# Side-Chain Swaps in a Minibinder Against a Hydrogenase Expression/Formation Protein

The target was a hydrogenase expression/formation protein from Planctomycetota.

Target sequence: MSRSVKKILILGVGNILLRDEGVGVRVVEKIRDEHTLPDDVEVMDGGTLGLTLIPYLEGREAVFIIDAVDRGGRPGELFRIESGDINDFYNARKLSAHQIGLREVLALSRLQDILPKRVCLFGIQPQTVDVGLDLSEPVSARLDELIEMLLEEVKGLKNPVD

Starting binder sequence: MSREEEYVERLATAFVLLDMGTAEDKAFAAIGEIFDEVEDPEELADIWDRAEEMAEEVERRERRRERRRRR

Structure prediction before any mutation:
């Protein structure tokens, strides 16, 4: 039995109790509150679910993951990592608990042949992951830009230039 | 936000982390810092009580988030 799933998933991950580590969730909350999405786009607050995420990846054409990842950059720096590079990107650095879970989700989904053809990480460099509910100023200041970049990418899938 | 309100929020957040069993080292450190910085026992008791109330609100938001996980 199959459920009808939307082709494009925007997945925010992280822990909102650890300041910038919650930015992925904050971004999807902001998208949900402030934007109208096409019928084939689903937005999901993945929090720190880990392996429970696997069923939500199945049947998708594209998954866009939003997360704060420390790569030694300037706080608030935005970056993108594509499907073929995500495993190497995560393996090359120290990960938070939710990132370890997400790495496992991606690996198991690949082994089970359910990983979507396109997975893209939209990352942001955190300033702080201390106990607290608020994003740092450098990270908070970049949310609208991150959302615009993401939604332009989604629009490109629906109306490819080539 | 007042300094006292900041303590309440930070302590409440630490309580929720402990209830979830995650980031416990950071939660204990935050609690210890507040205990060190607030020397008046009556003020600390007030902060603690308010933090317990706020922690329940934060946990309710988390439960609502879980129910709303898909759009």
């Amino acid at each position: 039995m199959s459920r009808s799933v939307k082709k494009i998933l925007i997945l925010g991950v992280g822990n909102i109790l650890l300041r910038d580590e919650g930015v992925g969730v904050r971004v999807v909350e902001k998208i949900r509150d402030e934007h109208t999405l096409p019928d084939d786009v689903e937005v999901m607050d993945g929090g720190t679910l880990g392996l429970t995420l696997i069923p939500y990846l199945e049947g998708r054409e594209a998954v866009f993951i939003i997360d704060a990842v420390d790569r030694g950059g300037r706080p608030g720096e935005l970056f993108r990592i594509e499907s073929g590079d995500i495993n190497d990107f995560y393996n090359a650095r120290k990960l938070s608990a939710h990132q370890i879970g997400l790495r496992e989700v991606l690996a198991l989904s690949r082994l089970q042949d359910i990983l979507p053809k396109r997975v893209c990480l939209f990352g942001i460099q955190p300033q702080t992951v201390d106990v607290g509910l608020d994003l740092s100023e450098p990270v908070s200041a970049r949310l609208d830009e991150l959302i615009e970049m993401l939604l332009e990418e989604v629009k490109g899938l629906k109306n490819p230039v080539d | 936000m007042s300094r006292e309100e900041e303590y309440v929020e930070r302590l409440a957040t630490a309580f929720v982390l402990l209830d979830m069993g995650t980031a416990e080292d950071k939660a204990f450190a935050a609690i210890g810092e507040i205990f060190d910085e607030v020397e008046d026992p009556e003020e600390l008791a007030d902060i603690w009580d308010r933090a317990e109330e706020m922690a329940e609100e934060v946990e309710r938001r988390e439960r609502r988030r879980e129910r709303r996980r898909r759009r």

All structures and outcomes described here were predicted by computation, and none was measured experimentally.

## A27→I and M54→L

The mutant carrying A27→I and M54→L was predicted to bind far more weakly than the parent sequence, here the starting binder. Binder A27 in helix 2 had only grazed target V131, as M54 in helix 3 had grazed target L133. The mutant could not be placed reliably on the target. Branched isoleucine may have crowded V131, although the two swaps were not separated.

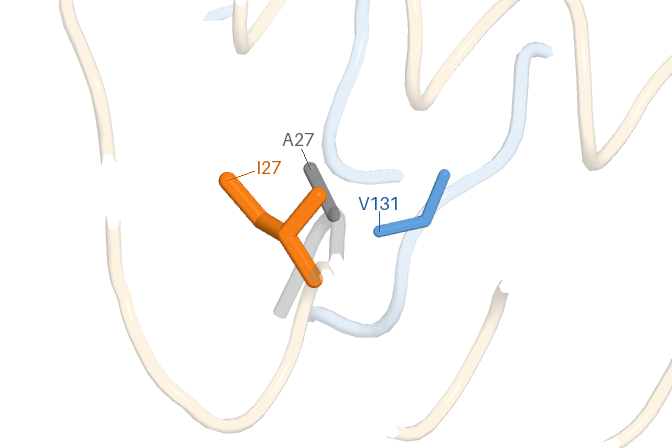
A27→I near target V131, overlaid on the parent pose, with the old side chain gray, the new one orange and the target blue. Each close-up shows one of several predicted models, with close polar atoms joined by dashes; the text goes by what most predictions agree on, which may be fewer bonds.

## T13→Y, L17→W and A27→Y

Under T13→Y, L17→W and A27→Y, the modelled interface became far weaker. In helix 1, binder T13 had rested against target L17, V131 and G132, and binder L17 against target L17, L18 and V131. No dependable pose remained, suggesting that this closely fitted patch lacked room for three aromatic side chains.

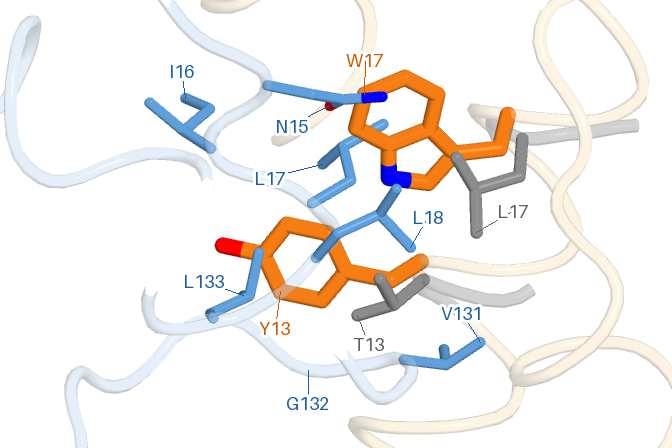
T13→Y and L17→W, overlaid on the parent pose, near target L17, L18, V131 and G132.

## A27→L and R70→K

Following A27→L and R70→K, the binder was expected to bind far less tightly. Its placement became uncertain. Lysine preserved the charge of binder R70, which had only skimmed target Y56, so the added bulk at position 27, beside target V131, was the likelier cause.

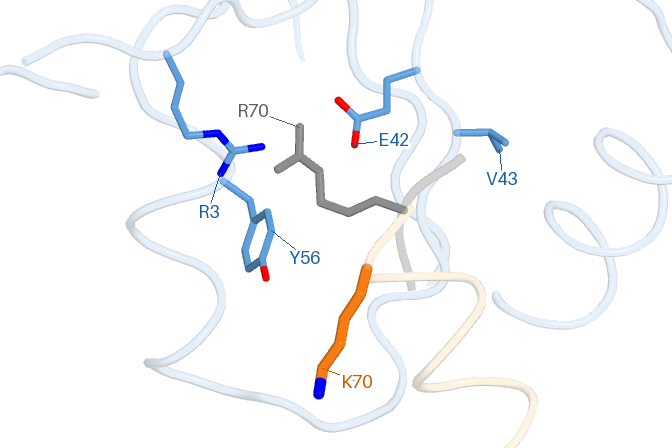
R70→K, overlaid on the parent pose, near target E42, V43 and Y56.

## T13→S and A30→W

With T13→S and A30→W, predicted affinity fell sharply. Serine removed a methyl group from binder position 13, while tryptophan put a large ring where binder A30 had fitted against target V131. Either could have spoiled the packing, and no trustworthy pose emerged to distinguish them.

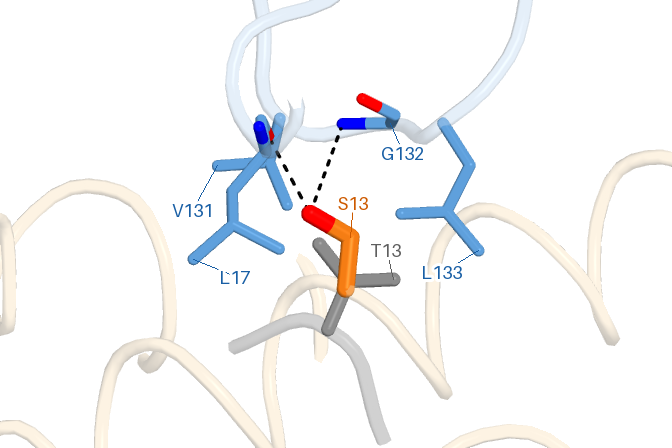
T13→S beside target L17, V131, G132 and L133.

## T22→R, R65→I and R70→E

After T22→R, R65→I and R70→E, computed affinity was lower. Binder R65 in helix 3 had lain against target I16 and formed a salt bridge with target D45, whereas binder T22 and R70 made only glancing contacts. Isoleucine could not supply that bridge, a plausible cost, though the mutant's pose was unresolved.

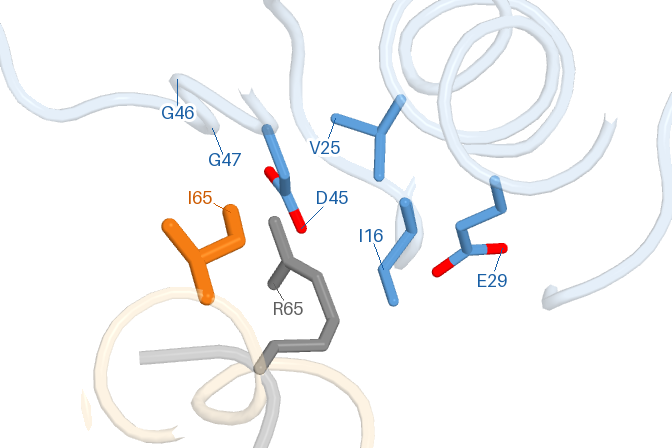
R65→I, overlaid on the parent pose, near target I16, E29 and D45.

## V58→I and R69→Y

The mutant carrying V58→I and R69→Y was predicted to bind more strongly, and it became the parent sequence. In helix 3, binder position 58 remained in marginal contact with target L17 and L133. Binder R69 had formed a salt bridge with target D45 and leaned on target L49. Tyrosine gave these up but kept a hydrogen bond to the D45 backbone, packed against target M44 and D45, and hydrogen-bonded to target R32 and, through its backbone, to target Y56. This mixed polar and nonpolar surface appeared to suit a phenol ring, although I58 may have contributed.

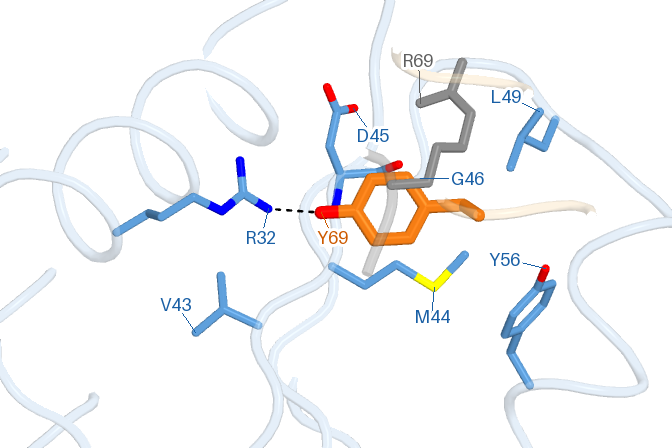
R69→Y among target R32, M44, D45, L49 and Y56.

## E9→D and V16→I

Under E9→D and V16→I, the modelled interface became much weaker. In helix 1, binder E9 had lain along target L133 near target D134, and binder V16 had met target L17. Aspartate kept the repulsive charge while shortening the chain available for packing, and isoleucine added bulk. Without a reliable pose, both remained possible causes.

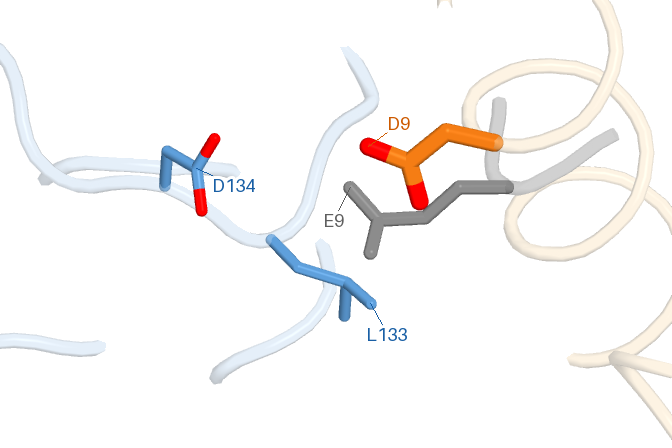
E9→D beside target L133 and D134.

## G32→D

Following G32→D, the binder was expected to bind more tightly, and the swap joined the parent sequence. Binder position 32 in helix 2 had no persistent target contact before or after, so the contacts did not explain the gain. Replacing flexible glycine may have steadied the helix.

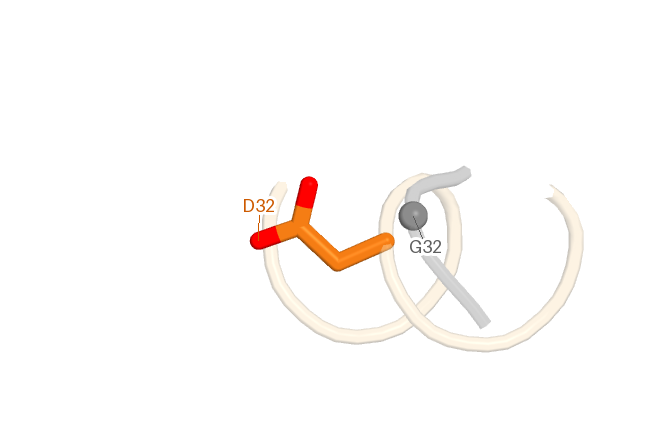
G32→D, with no target residue close enough to be drawn.

## E9→A, E66→R and R70→N

With E9→A, E66→R and R70→N, predicted affinity fell. Alanine removed the like charge near target D134 but also lost the packing against target L133. Binder position 70 lost its faint contact with target Y56, and position 66 stayed unengaged. The lost packing may have outweighed the electrostatic relief.

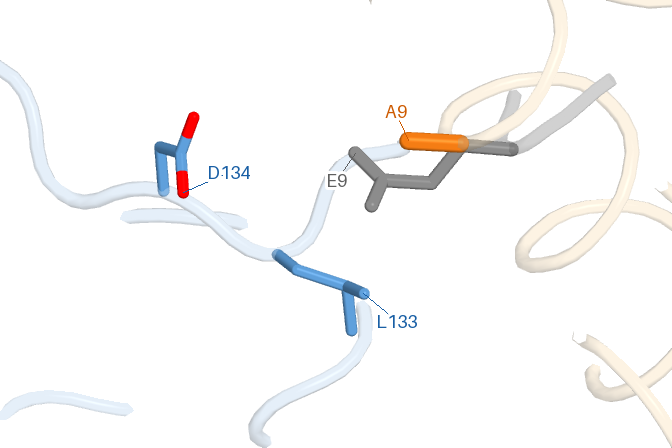
E9→A beside target L133 and D134.

## V16→W and E66→D

After V16→W and E66→D, computed affinity was far lower. No convincing bound arrangement was found. Because binder E66 had no lasting contact while V16 sat directly against target L17, crowding by tryptophan was the simpler interpretation.

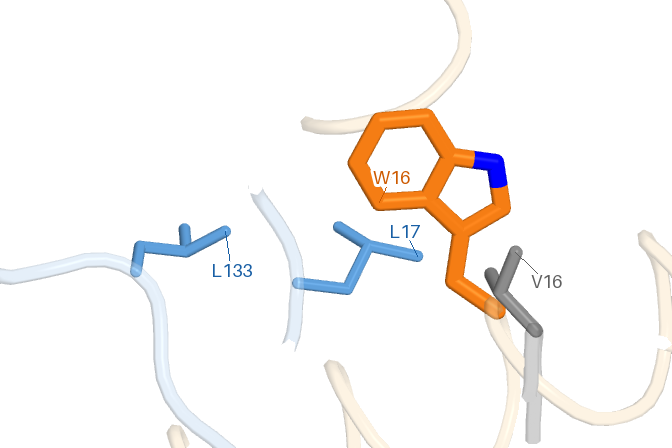
V16→W beside target L17 and L133.

## E9→W

The E9→W mutant was predicted to bind far more weakly than the parent sequence. This single swap removed the repulsion with target D134, yet left the binder without a well-defined pose. A rigid indole apparently could not replace the slender glutamate chain against target L133.

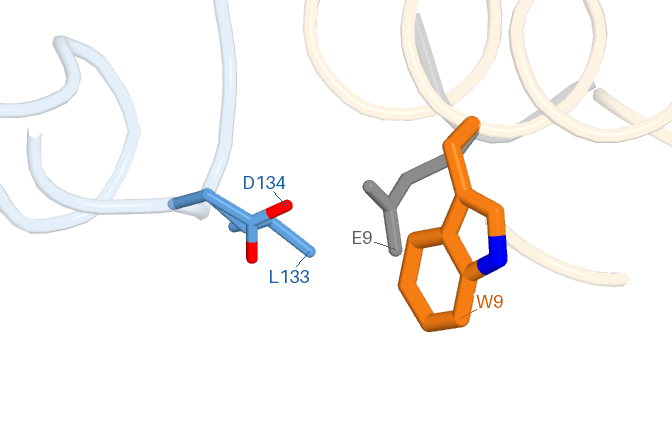
E9→W beside target L133 and D134.

## T22→Q and R70→M

Under T22→Q and R70→M, the modelled interface became stronger, and both swaps were carried forward. Binder loop residue T22 had merely brushed target N15 and A97, but the longer glutamine formed a hydrogen bond with N15. Binder M70 made no steady contact. The new bond was the likelier source of the gain, though neither swap was tested alone.

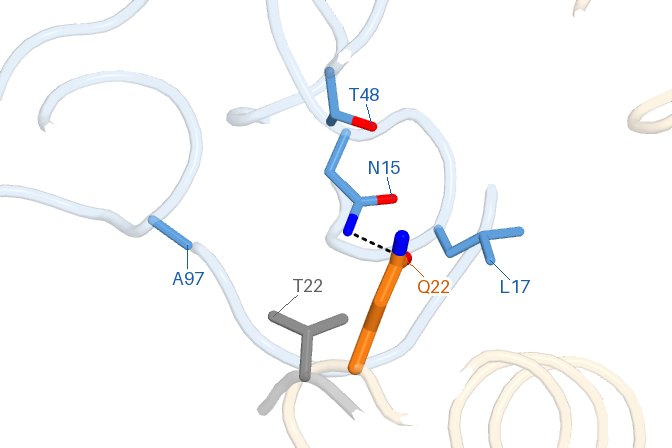
T22→Q near target N15, L17, T48 and A97.

## E9→Y

Following E9→Y, the binder was expected to bind far less tightly. Tyrosine still packed against target L133, the repulsion with target D134 was gone, and binder R61 gained a salt bridge with target E29. These contacts did not account for the loss, but the result matched the poor tolerance of tryptophan here.

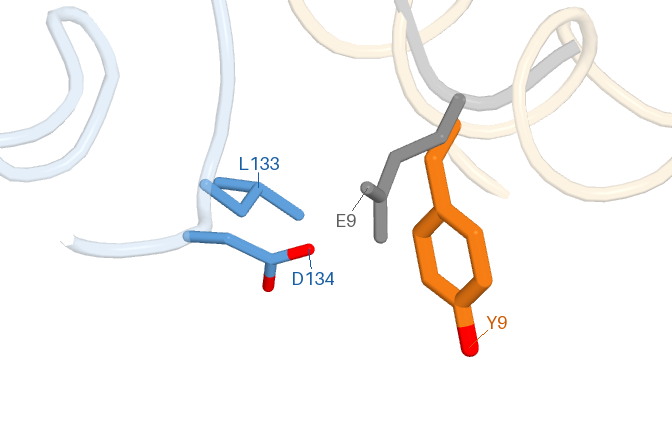
E9→Y beside target L133 and D134.

## E9→K and R10→H

With E9→K and R10→H, predicted affinity fell. Binder K9 stayed against target L133 and formed a salt bridge with target D134. Binder H10 kept the hydrogen bond to the backbone of target V131 but lost arginine's salt bridge with target D130. Elsewhere, binder E62 left target I16 and binder R65 gained packing against target D45. The new bridge seemingly did not repay the losses.

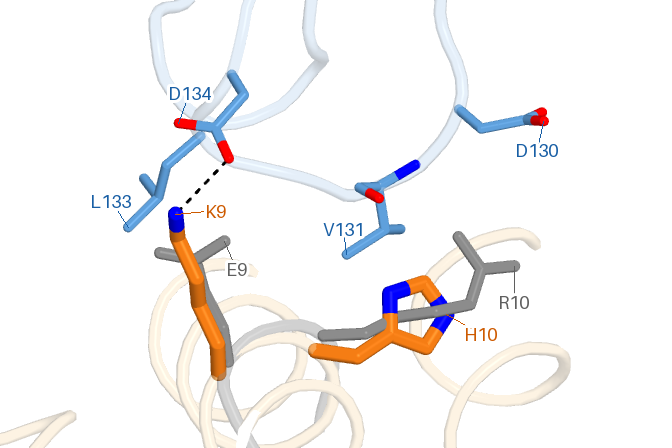
E9→K and R10→H beside target D130, V131, L133 and D134.

## T13→V, V16→T and E53→V

After T13→V, V16→T and E53→V, computed affinity was higher, and all three swaps entered the parent sequence. Binder V13 retained threonine's contacts with target L17, V131 and G132 and added target L133. Exchanging a hydroxyl for a methyl plausibly suited this nonpolar patch without demanding more room. Binder T16 still met target L17, and V53 in helix 3 had no steady target contact. The share due to each swap remained unknown.

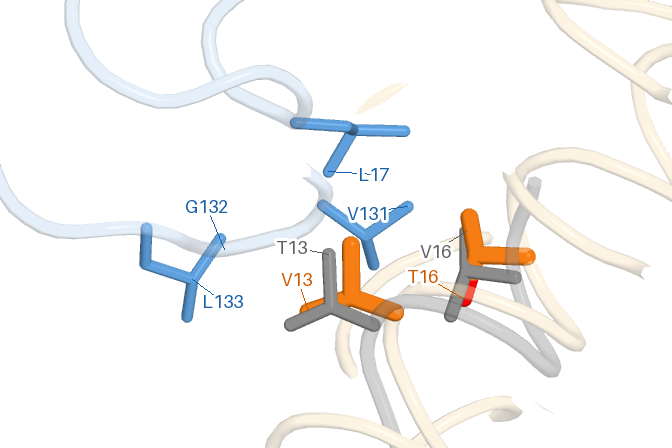
T13→V and V16→T against target L17, V131, G132 and L133.

## L17→A and Y69→L

The mutant carrying L17→A and Y69→L was predicted to bind much more weakly. Binder L17 had spanned target L17, L18 and V131, whereas alanine scarcely reached target L17. Binder L69 touched target D45 and L49 but lost target M44 and Y56. Binder E9 also slipped off target L133, and binder R10 lost its hydrogen bond to target V131. Although binder I58 gained packing against target L133, helix 1 appeared to have loosened.

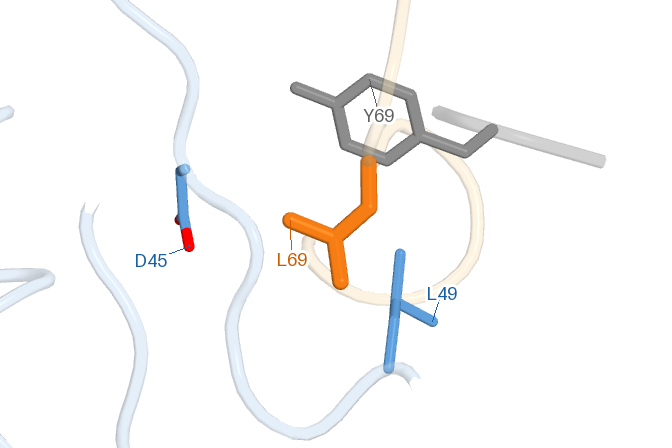
Y69→L near target D45 and L49, with the parent overlaid on the mutant pose.

## E6→K and E62→M

Under E6→K and E62→M, the modelled interface became neither clearly stronger nor weaker, and the parent sequence was retained. Binder position 6 remained unengaged, while M62 in helix 3 kept contact with target I16 and added target L17. Binder R65 gained a salt bridge with target E29, but binder Y69 traded packing against target L49 and Y56 for target R32. Gains and losses may have cancelled.

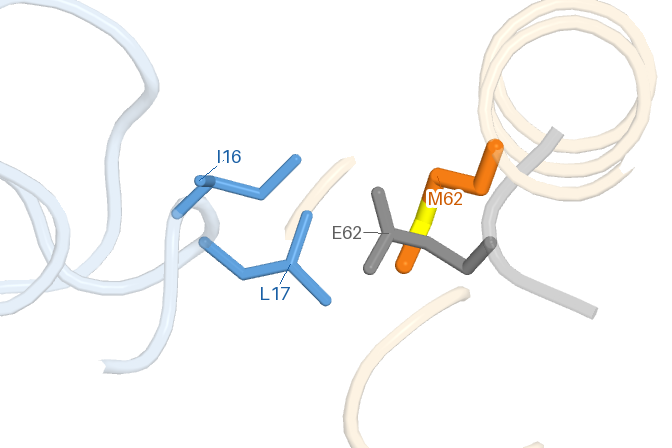
E62→M beside target I16 and L17.

## R65→V and R71→Y

Following R65→V and R71→Y, the binder was expected to bind less tightly. Binder V65 touched target D45 but could not pair with its charge, and terminal position 71 made no lasting contact in either form. Together with the earlier isoleucine swap, this suggested that the salt bridge at position 65 mattered.

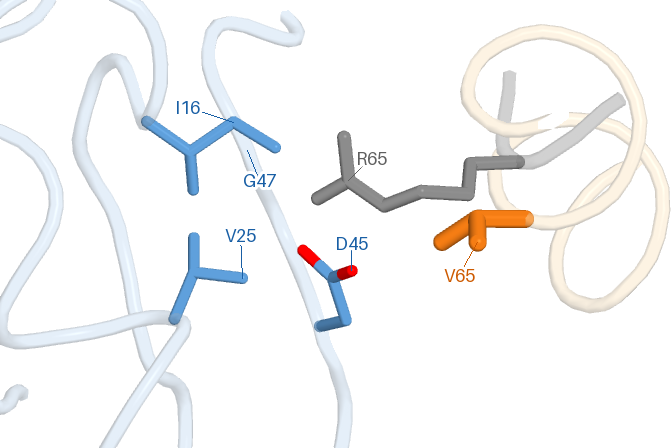
R65→V near target I16, V25, D45 and G47.

## L17→A, Q22→D and Y69→R

With L17→A, Q22→D and Y69→R, predicted affinity fell steeply. Binder D22 kept the hydrogen bond to target N15, and binder R69 recovered its salt bridge with target D45 while losing target M44 and Y56. Binder A17 again gave up most of leucine's packing, and binder R10 lost its hold on target D130 and V131. The recurrence implicated binder L17 as an anchor, though both alanine mutants also lacked Y69.

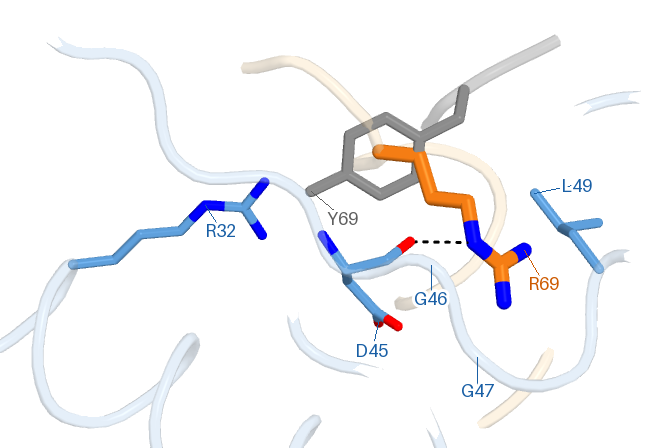
Y69→R near target R32, D45 and L49, with the parent overlaid on the mutant pose.

## The Resulting Design

The best design arose from the T13→V, V16→T and E53→V mutant, which also inherited T22→Q, G32→D, V58→I, R69→Y and R70→M. It was predicted to bind far better than the starting binder, with a confidently modelled interface.

Final binder sequence: MSREEEYVERLAVAFTLLDMGQAEDKAFAAIDEIFDEVEDPEELADIWDRAEVMAEEIERRERRRERRYMR

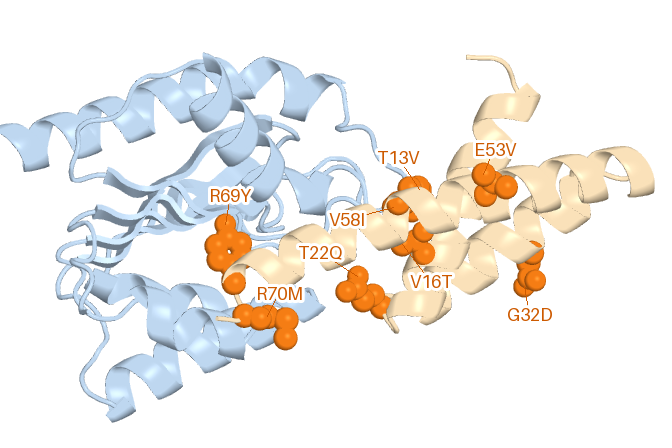
The final complex, with the target pale blue, the binder pale orange and side chains that differ from the start as orange spheres.

## What the Predictions Favored

The predictions favored closely fitted aliphatic side chains against the target loops bearing L17, L18 and V131 to L133. Binder V13 and L17 supplied this packing, supported by small residues at positions 16, 23 and 30. Every mutant that enlarged binder position 16, 27 or 30, or trimmed position 17 to alanine, fared far worse, though always alongside other swaps.

Around this patch, the preferred designs paired binder R10 and R65 with target D130 and D45, respectively, and offered hydrogen bonds from binder Q22 to target N15 and from binder K26 to the backbone of target V129. Tyrosine was favored at binder position 69, facing target M44, L49 and Y56. Away from the interface, aspartate outperformed glycine at position 32.

The predictions argued against giving up either arginine salt bridge, and especially against tryptophan or tyrosine at binder position 9. Despite the like charge of nearby target D134, every mutant that replaced that glutamate was predicted to bind more weakly.